# Substitutions in a helical minibinder against a NACHT, LRR and PYD domain-containing protein

The target was a NACHT, LRR and PYD domain-containing protein from Euteleosteomorpha, possibly a single domain of it.

Target sequence: MKDQSVQEEIREYLTSEDRSKILSLAHCSALAYTLQISEVVLDVFDLKEYKTSEEGRRRLLPAVRGCRKALLTDCELTDTSCEVLVPALSSNSSHLRELDLSNNDLKDSGVKLLSTGLGNPHCKLETLRSVFFYLISK

Starting binder sequence: SAETDREAQRNLRKLRRAVRLYGRFKDRLEADPRTWKLADDLEIAIGRAVIEYAKWQKARNTPEAARKAEAFRKKIEPLLKAARRVKKAMGQ

The predicted pose of the binder on its target:
Amino acid sequence: MKDQSVQEEIREYLTSEDRSKILSLAHCSALAYTLQISEVVLDVFDLKEYKTSEEGRRRLLPAVRGCRKALLTDCELTDTSCEVLVPALSSNSSHLRELDLSNNDLKDSGVKLLSTGLGNPHCKLETLRSVFFYLISK
Amino acid sequence: SAETDREAQRNLRKLRRAVRLYGRFKDRLEADPRTWKLADDLEIAIGRAVIEYAKWQKARNTPEAARKAEAFRKKIEPLLKAARRVKKAMGQ
């Protein structure tokens, strides 16, 4: 459930392109929602650009569906984060083509979940950076 | 079929070697503007092959297995080409 004031603040945040402001959890949820329903597909979603907490970053992850390239490097992502990412890999409506997961401790369980999404016939991903060794080690 | 699986496993070994080559030389290639693109090209080729490998692995016990193994095979020659360029630049 989103506050209308929060939604107005997110629209202003996106318009300003100023990323120095720390986002609350409510703002992260509103931002992720706004990016997912936008008719304009982002070229790049760089998660480090958004100043917030670990939980805020987790709430932003669904936004990757609305971008072509997702830079998720060094974002303290975990195996539970991969649960949120799999729909973006598996969905016919996802625009995602490029994914960078460098410097996250996703563990074997997270990589296994990602493998499921990568194997989906609807997966449009063209480029994957990092995690190669774990994906091909079996 | 057993023949299809053996070919896919051979291609997986080629993919594994390319990943090790990338890990060994990534930092050196990226530090030099004359070779930076070679690291990027190899990483892209690896990622494309890994994606098709994942699709084949999911489909192994289905009627789609042969088609997915062929899609994976098609990513191997560009991978080897990118790997050869890195080997040449690094004196390998």
């Amino acid at each position: 459930m989103k506050d209308q004031s929060v939604q107005e603040e997110i629209r202003e945040y996106l318009t300003s392109e100023d990323r120095s402001k720390i986002l609350s959890l409510a703002h992260c949820s509103a931002l992720a929602y706004t990016l997912q329903i936008s008719e304009v597909v982002l070229d790049v979603f760089d998660l480090k650009e958004y100043k917030t907490s670990e939980e805020g970053r987790r709430r932003l992850l669904p936004a990757v569906r609305g971008c072509r390239k997702a830079l998720l490097t060094d974002c303290e992502l975990t195996d539970t984060s991969c649960e949120v990412l799999v729909p973006a890999l598996s969905s016919n409506s996802s625009h995602l083509r490029e994914l960078d997961l460098s410097n996250n401790d996703l563990k074997d369980s997270g990589v296994k979940l990602l493998s499921t999404g990568l194997g989906n016939p609807h997966c449009k991903l063209e480029t994957l950076r990092s995690v190669f060794f774990y994906l091909i080690s079996k | 079929s057993a023949e299809t699986d053996r070919e896919a496993q051979r291609n997986l070994r080629k993919l594994r070697r390319a990943v090790r080559l990338y890990g060994r030389f990534k930092d050196r290639l990226e530090a030099d503007p004359r070779t930076w693109k070679l690291a990027d090209d190899l990483e892209i080729a690896i990622g494309r092959a890994v994606i098709e490998y994942a699709k084949w692995q999911k489909a192994r016990n289905t009627p789609e297995a042969a088609r997915k193994a062929e899609a994976f095979r098609k990513k191997i020659e560009p991978l080897l080409k990118a790997a050869r360029r890195v080997k040449k630049a690094m004196g390998q």

The site lay near the target's C-terminus. It ran from a helix bearing Leu118 and Gly119, through a loop containing Pro121 and Leu125, along a short strand from Thr127 to Arg129, and on past Phe132 to a helical turn bearing Leu135 and Ile136. The 92-residue binder met this surface with its first two helices. Every substitution was made in the binder, and every residue numbered above 100 belongs to the target.

All structures and effects described here came from a structural model and remain predictions, untested by experiment. Each candidate was built on the current lead and compared with it.

## The far end of helix 2 and neighbouring helix 3

After K58Y, the predicted affinity for the target was higher. Binder Lys58 had touched only target Gly119, whereas tyrosine also lay against Thr116, Asn120 and Pro121. Glycine leaves the backbone exposed and proline offers a nonpolar ring, so a flat aromatic side chain probably covered this patch better than a flexible, charged one. The gain came despite the loss of a hydrogen bond from binder Lys55 to the backbone of target Cys123. This candidate became the current lead.

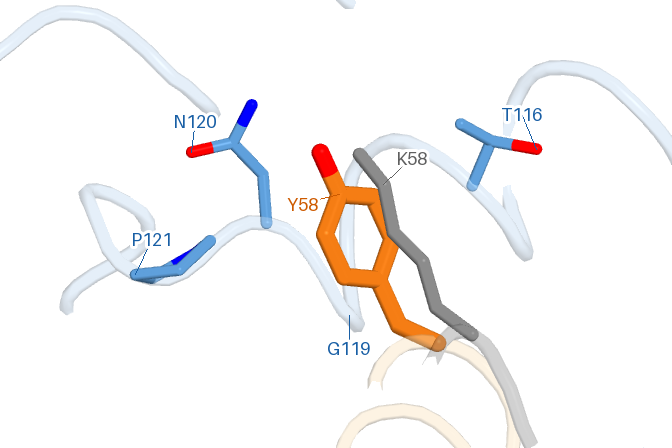
K58Y beside target Thr116, Gly119, Asn120 and Pro121, with the old side chain in gray, the new one in orange and target residues in blue. Dashes in these pictures mark polar contacts in a single prediction; the text follows the consensus of the predictions, so the two can differ.

In the calculation, A69S appeared to be neutral for binding. Neither alanine nor serine at this helix 3 position made lasting contact with the target, so the added hydroxyl presumably had nothing to offer the interface. Ala69 was kept.

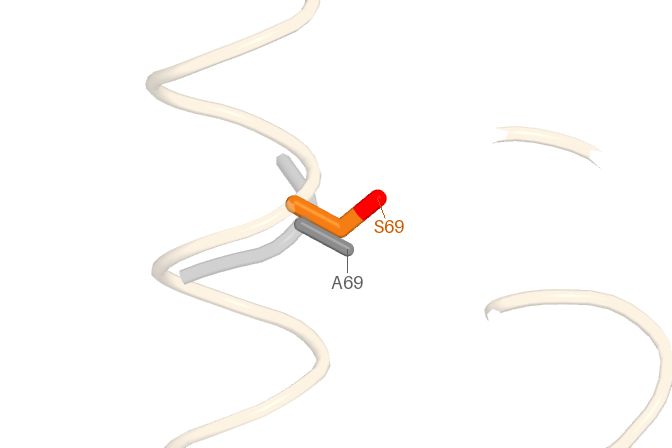
A69S, with no target residue close enough to be drawn.

## Helix 1 at target Ile136

With R16K, the modelled complex held together about as before. Binder Arg16 had rested against target Ile136 and hydrogen-bonded to its backbone. Lysine kept the packing but lost the bond, while binder Val19 and Val50 picked up contacts with target Phe133 and Phe132, respectively. Either the bond contributed little or the new packing made up for it. Arg16 stayed.

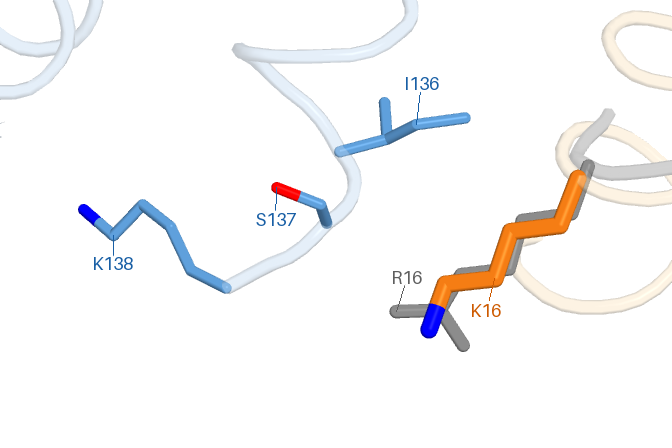
R16K near target Ile136, Ser137 and Lys138.

## Helix 2 along the target's loops and strand

After Y58F, the computed affinity was essentially the same. Phenylalanine gave up target Thr116 but still covered Gly119, Asn120 and Pro121, and binder Glu43 gained a hydrogen bond to the backbone of target Ser130. This suggested that the ring mattered more than the hydroxyl. The current lead retained tyrosine.

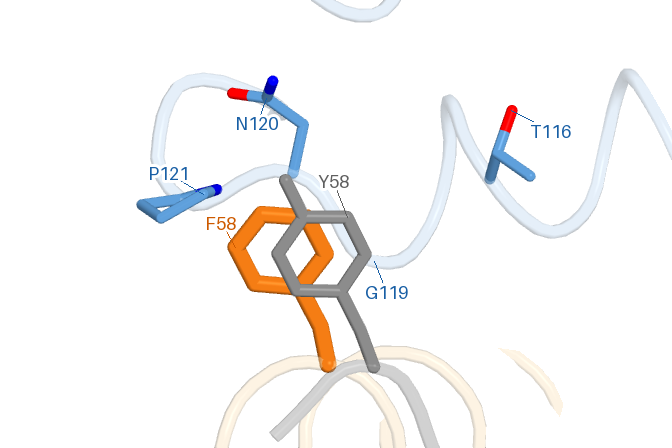
Y58F beside target Thr116, Gly119, Asn120 and Pro121.

According to the model, I46M had little effect on binding. Methionine leaned on target Phe132 as isoleucine had, and binder Val50 also came into contact with that ring. One hydrophobic side chain seemed to serve about as well as the other, and Ile46 remained.

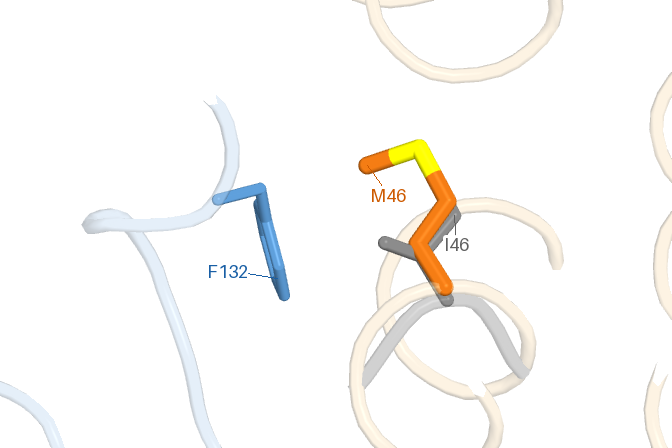
I46M next to target Phe132.

Owing to I51M, the predicted complex weakened, and the candidate was dropped. Both side chains lay along target Leu125, Glu126, Thr127 and Leu128, and binder Val19 and Val50 even gained contacts, so the contacts alone did not explain the decline. Compact, branched isoleucine may have fitted this stretch more snugly than methionine, which has more flexibility to lose on binding.

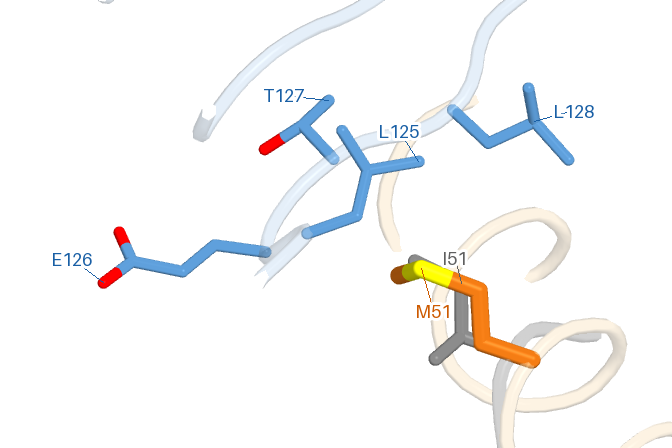
I51M against target Leu125, Glu126, Thr127 and Leu128.

## The middle of helix 2, between target Leu118 and Ile136

After Y53N, the expected affinity was about unchanged, although the binder shifted on the target. Binder Tyr53 had rested on target Ile136, and the smaller, polar asparagine found no stable partner. On helix 1, Leu12 and Leu15 left Ile136, and Arg16 lost its hydrogen bond there. Binder Arg16, Val19 and Tyr22 instead reached target Lys138, Tyr134 and Val131, respectively. The new arrangement apparently compensated for the old one without improving on it, and Tyr53 was kept.

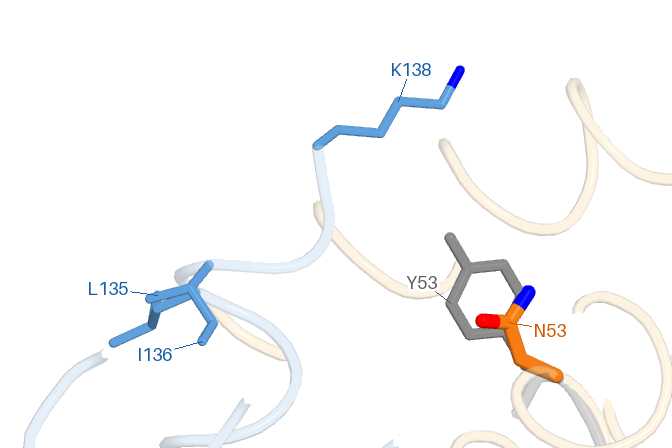
Y53N near target Leu135, Ile136 and Lys138.

In the prediction, A54D appeared to compromise binding severely. The methyl group of binder Ala54 had sat against target Leu118, but with aspartate the model could no longer place the binder reliably. A likely reason was that a larger, charged group would have to shed water to fit against a hydrophobic side chain. The substitution was rejected.

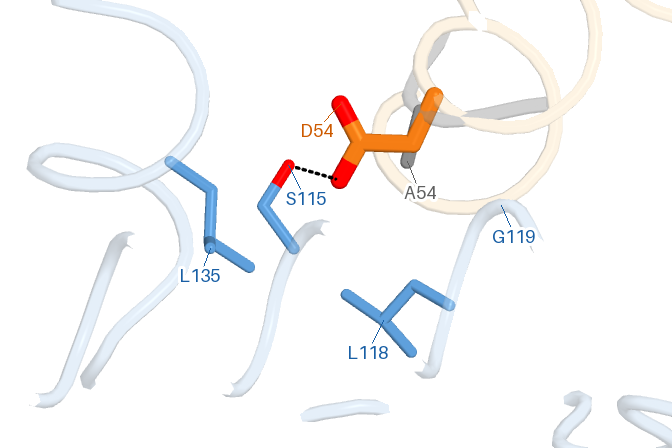
A54D amid target Ser115, Leu118, Gly119 and Leu135.

With Q57R, the modelled complex became weaker. Binder Gln57 had made no persistent target contact, and arginine reached across to hydrogen-bond with the backbone of target Leu135. That added bond did not account for the result. The cost of ordering a long side chain, or of bringing a positive charge near target Lys138, may have outweighed it. Gln57 stayed.

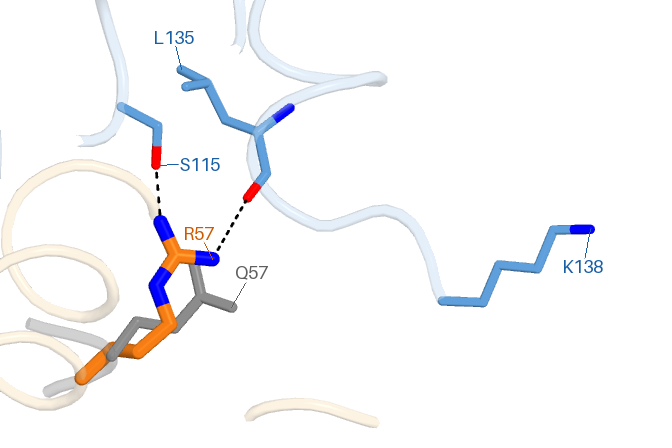
Q57R near target Ser115, Leu135 and Lys138.

## The nonpolar face of helix 2

After I46A, the predicted affinity was much the same. Even alanine touched target Phe132, while binder Val19 gained contact with target Phe133 and binder Ile44 with target Arg129. Together with the methionine result, this implied that side-chain size mattered little at position 46. The current lead was unchanged.

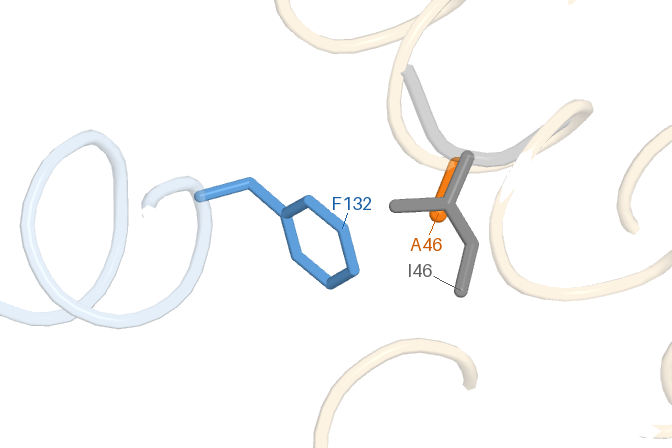
I46A next to target Phe132.

By the calculation, A54P appeared to impair binding. Proline still met target Leu118, but binder Tyr53 lost target Ile136, and Tyr58 lost Asn120 and Pro121. Proline lacks the amide hydrogen needed for helical hydrogen bonding, so it probably distorted helix 2 and displaced both tyrosines. Alanine, which is small, nonpolar and favorable in helices, was retained.

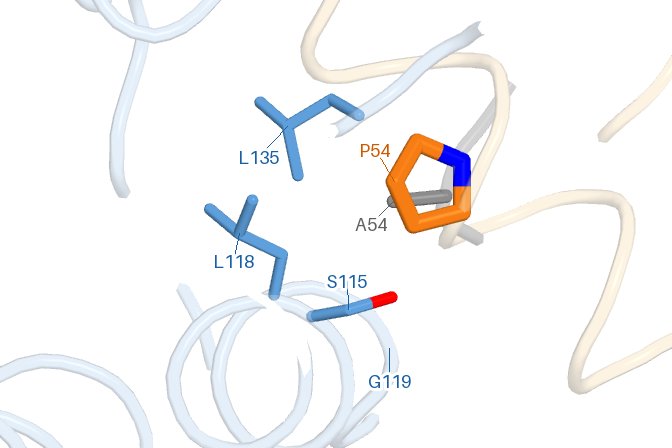
A54P amid target Ser115, Leu118, Gly119 and Leu135.

Owing to I51S, the computed complex weakened sharply. Isoleucine had spanned target Leu125 through Leu128, whereas the serine candidate had no dependable binding geometry. A small polar residue presumably left this surface uncovered. With methionine also predicted to be poorer, position 51 seemed to need both nonpolar bulk and a suitable shape. Ile51 stayed.

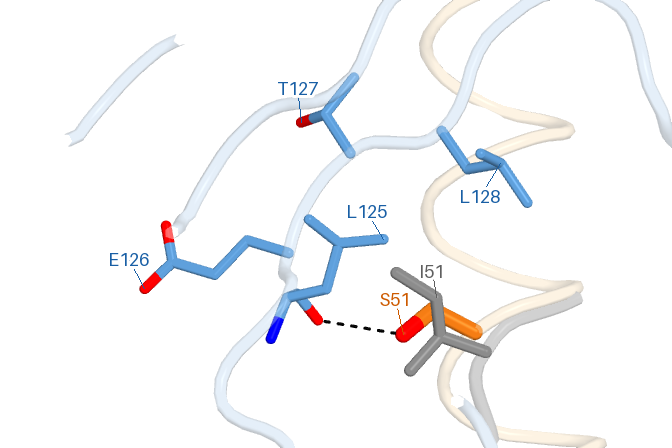
I51S against target Leu125, Glu126, Thr127 and Leu128.

## The two ends of helix 2

After E43P, the predicted affinity was lower. Binder Glu43 had touched target Arg129 and Phe132 and formed a salt bridge with the arginine. Proline kept only Phe132, with binder Val50 also gaining contact there. Losing all contact with Arg129 from this position, straining the helix, or both could have been responsible, and this candidate could not separate them. It was set aside.

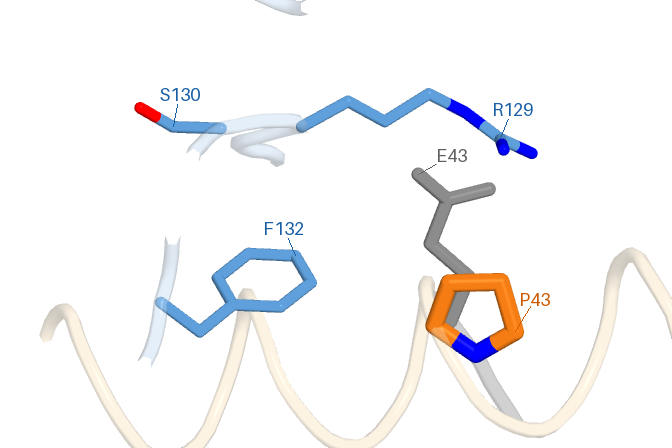
E43P near target Arg129, Ser130 and Phe132.

In the model, Y58L appeared to damage binding greatly. Leucine touched only target Gly119, giving up the contacts that tyrosine had made with Thr116, Asn120 and Pro121. Fresh contacts from binder Val19 and Val50 to the target's phenylalanines did not make up for this. Hydrophobicity alone seemed insufficient, since branched leucine, like the original lysine, failed to extend over the loop. Tyr58 remained.

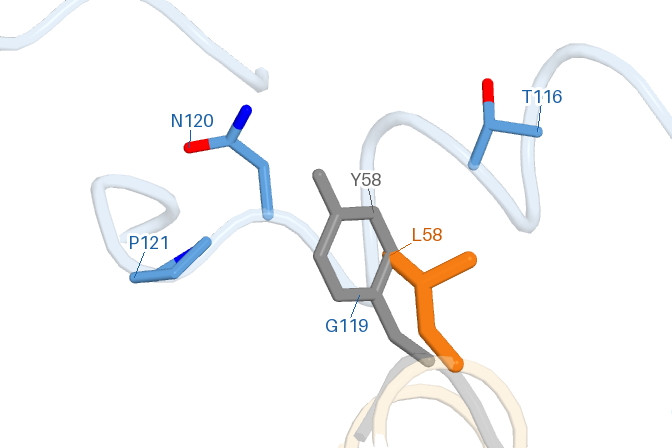
Y58L beside target Thr116, Gly119, Asn120 and Pro121.

With Y58H, the predicted complex stayed about as stable as before. Histidine lost target Thr116 and Asn120 but kept Gly119 and Pro121, and binder Glu43 gained a hydrogen bond to the backbone of target Ser130. Tyrosine, phenylalanine and histidine all reached Pro121, while lysine and leucine did not, which pointed to a flat ring against that proline as the useful feature. The current lead kept tyrosine.

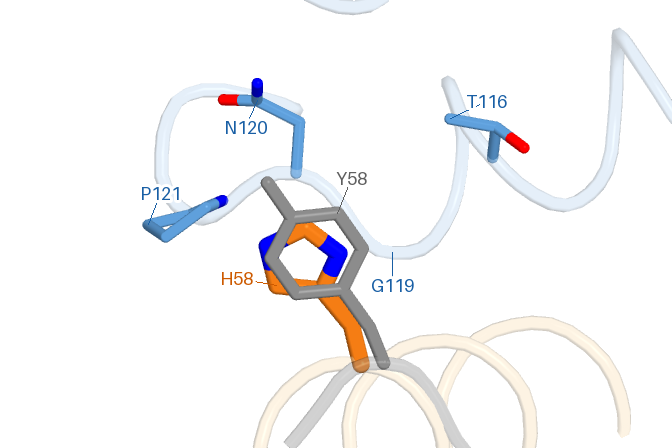
Y58H beside target Thr116, Gly119, Asn120 and Pro121.

## Helices 1 and 2 around target Phe132

After V19A, the computed affinity was roughly unchanged. Binder Val19, on helix 1, had lain against target Phe132 and Ile136, and alanine only grazed Ile136. The valine's packing therefore seemed to contribute little, perhaps because neighbouring binder residues also covered this patch. Val19 was kept.

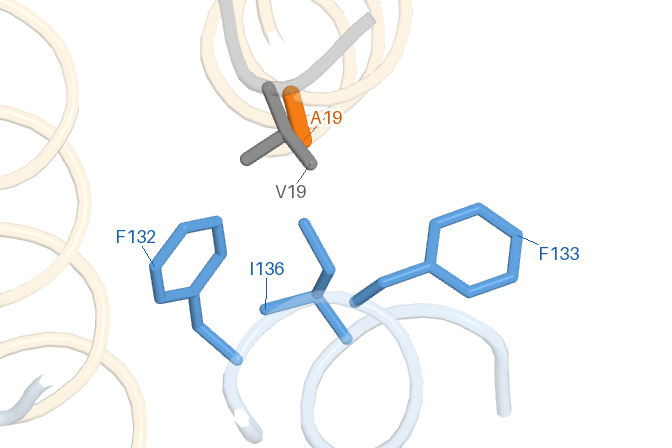
V19A near target Phe132, Phe133 and Ile136.

According to the prediction, E43N appeared to boost binding greatly. Asparagine stayed against target Arg129 but gave up glutamate's salt bridge and its contact with Phe132. Binder Asp40 still formed a salt bridge with that arginine. Helix 1 also changed partners: Leu12 and Leu15 left target Ile136, Leu15 and Arg16 settled on Leu135, and the hydrogen bond from Arg16 moved from the backbone of Ile136 to that of Leu135.

The contacts did not establish why the gain was so large. A shorter, neutral residue may have been cheaper to bury and allowed the binder to seat differently. Since both asparagine and proline lost the salt bridge, proline's poorer result more likely reflected helix strain or its complete departure from Arg129. This candidate became the current lead.

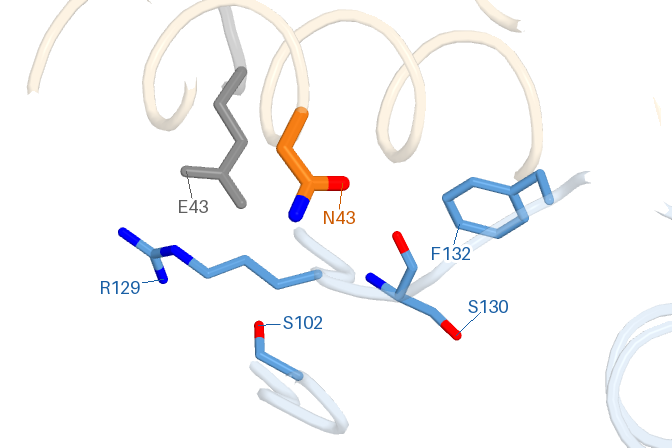
E43N near target Ser102, Arg129, Ser130 and Phe132.

## The resulting complex

The best design overall was E43N+K58Y. It was predicted to bind far better than the starting design, and its interface was modelled with confidence.

Final binder sequence: SAETDREAQRNLRKLRRAVRLYGRFKDRLEADPRTWKLADDLNIAIGRAVIEYAKWQYARNTPEAARKAEAFRKKIEPLLKAARRVKKAMGQ

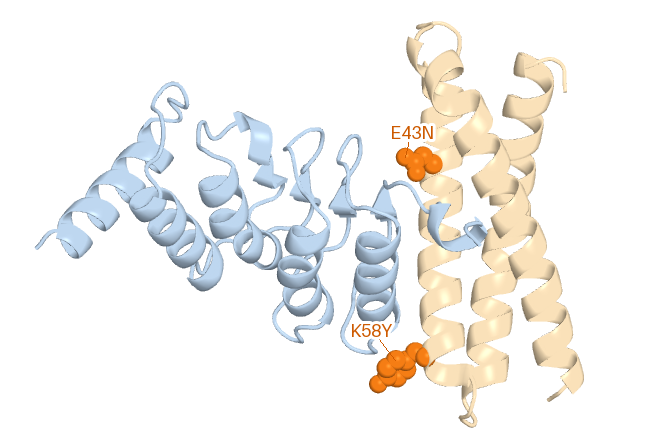
The whole final complex, with the target in pale blue, the binder in pale orange and the side chains that differ from the start as orange spheres.

## What the target favored in a binder

The predictions favored an unbroken helix 2 with specific side chains at positions 43, 51, 54 and 58. Position 58 needed an aromatic ring over target Gly119 and Pro121, with tyrosine, phenylalanine and histidine performing similarly. Position 54 suited a small alanine against target Leu118, and position 51 suited isoleucine along the target stretch beginning at Leu125. At position 43, neutral asparagine beside target Arg129 did best, with binder Asp40 supplying the charge pairing.

The contacts around target Phe132 and Ile136 were more forgiving. Binder positions 16, 19, 46 and 53 each accepted the single substitutions tried with little predicted change, although Y53N shifted the pose. Position 69, away from the interface, tolerated serine.

The predictions argued against proline at 43 or 54, aspartate at 54, serine or methionine at 51, a nonaromatic residue such as leucine or lysine at 58, and arginine at 57. An added hydrogen bond or an existing salt bridge was no guarantee of stronger predicted binding, and the shape and fit of side chains along helix 2 appeared to count for more.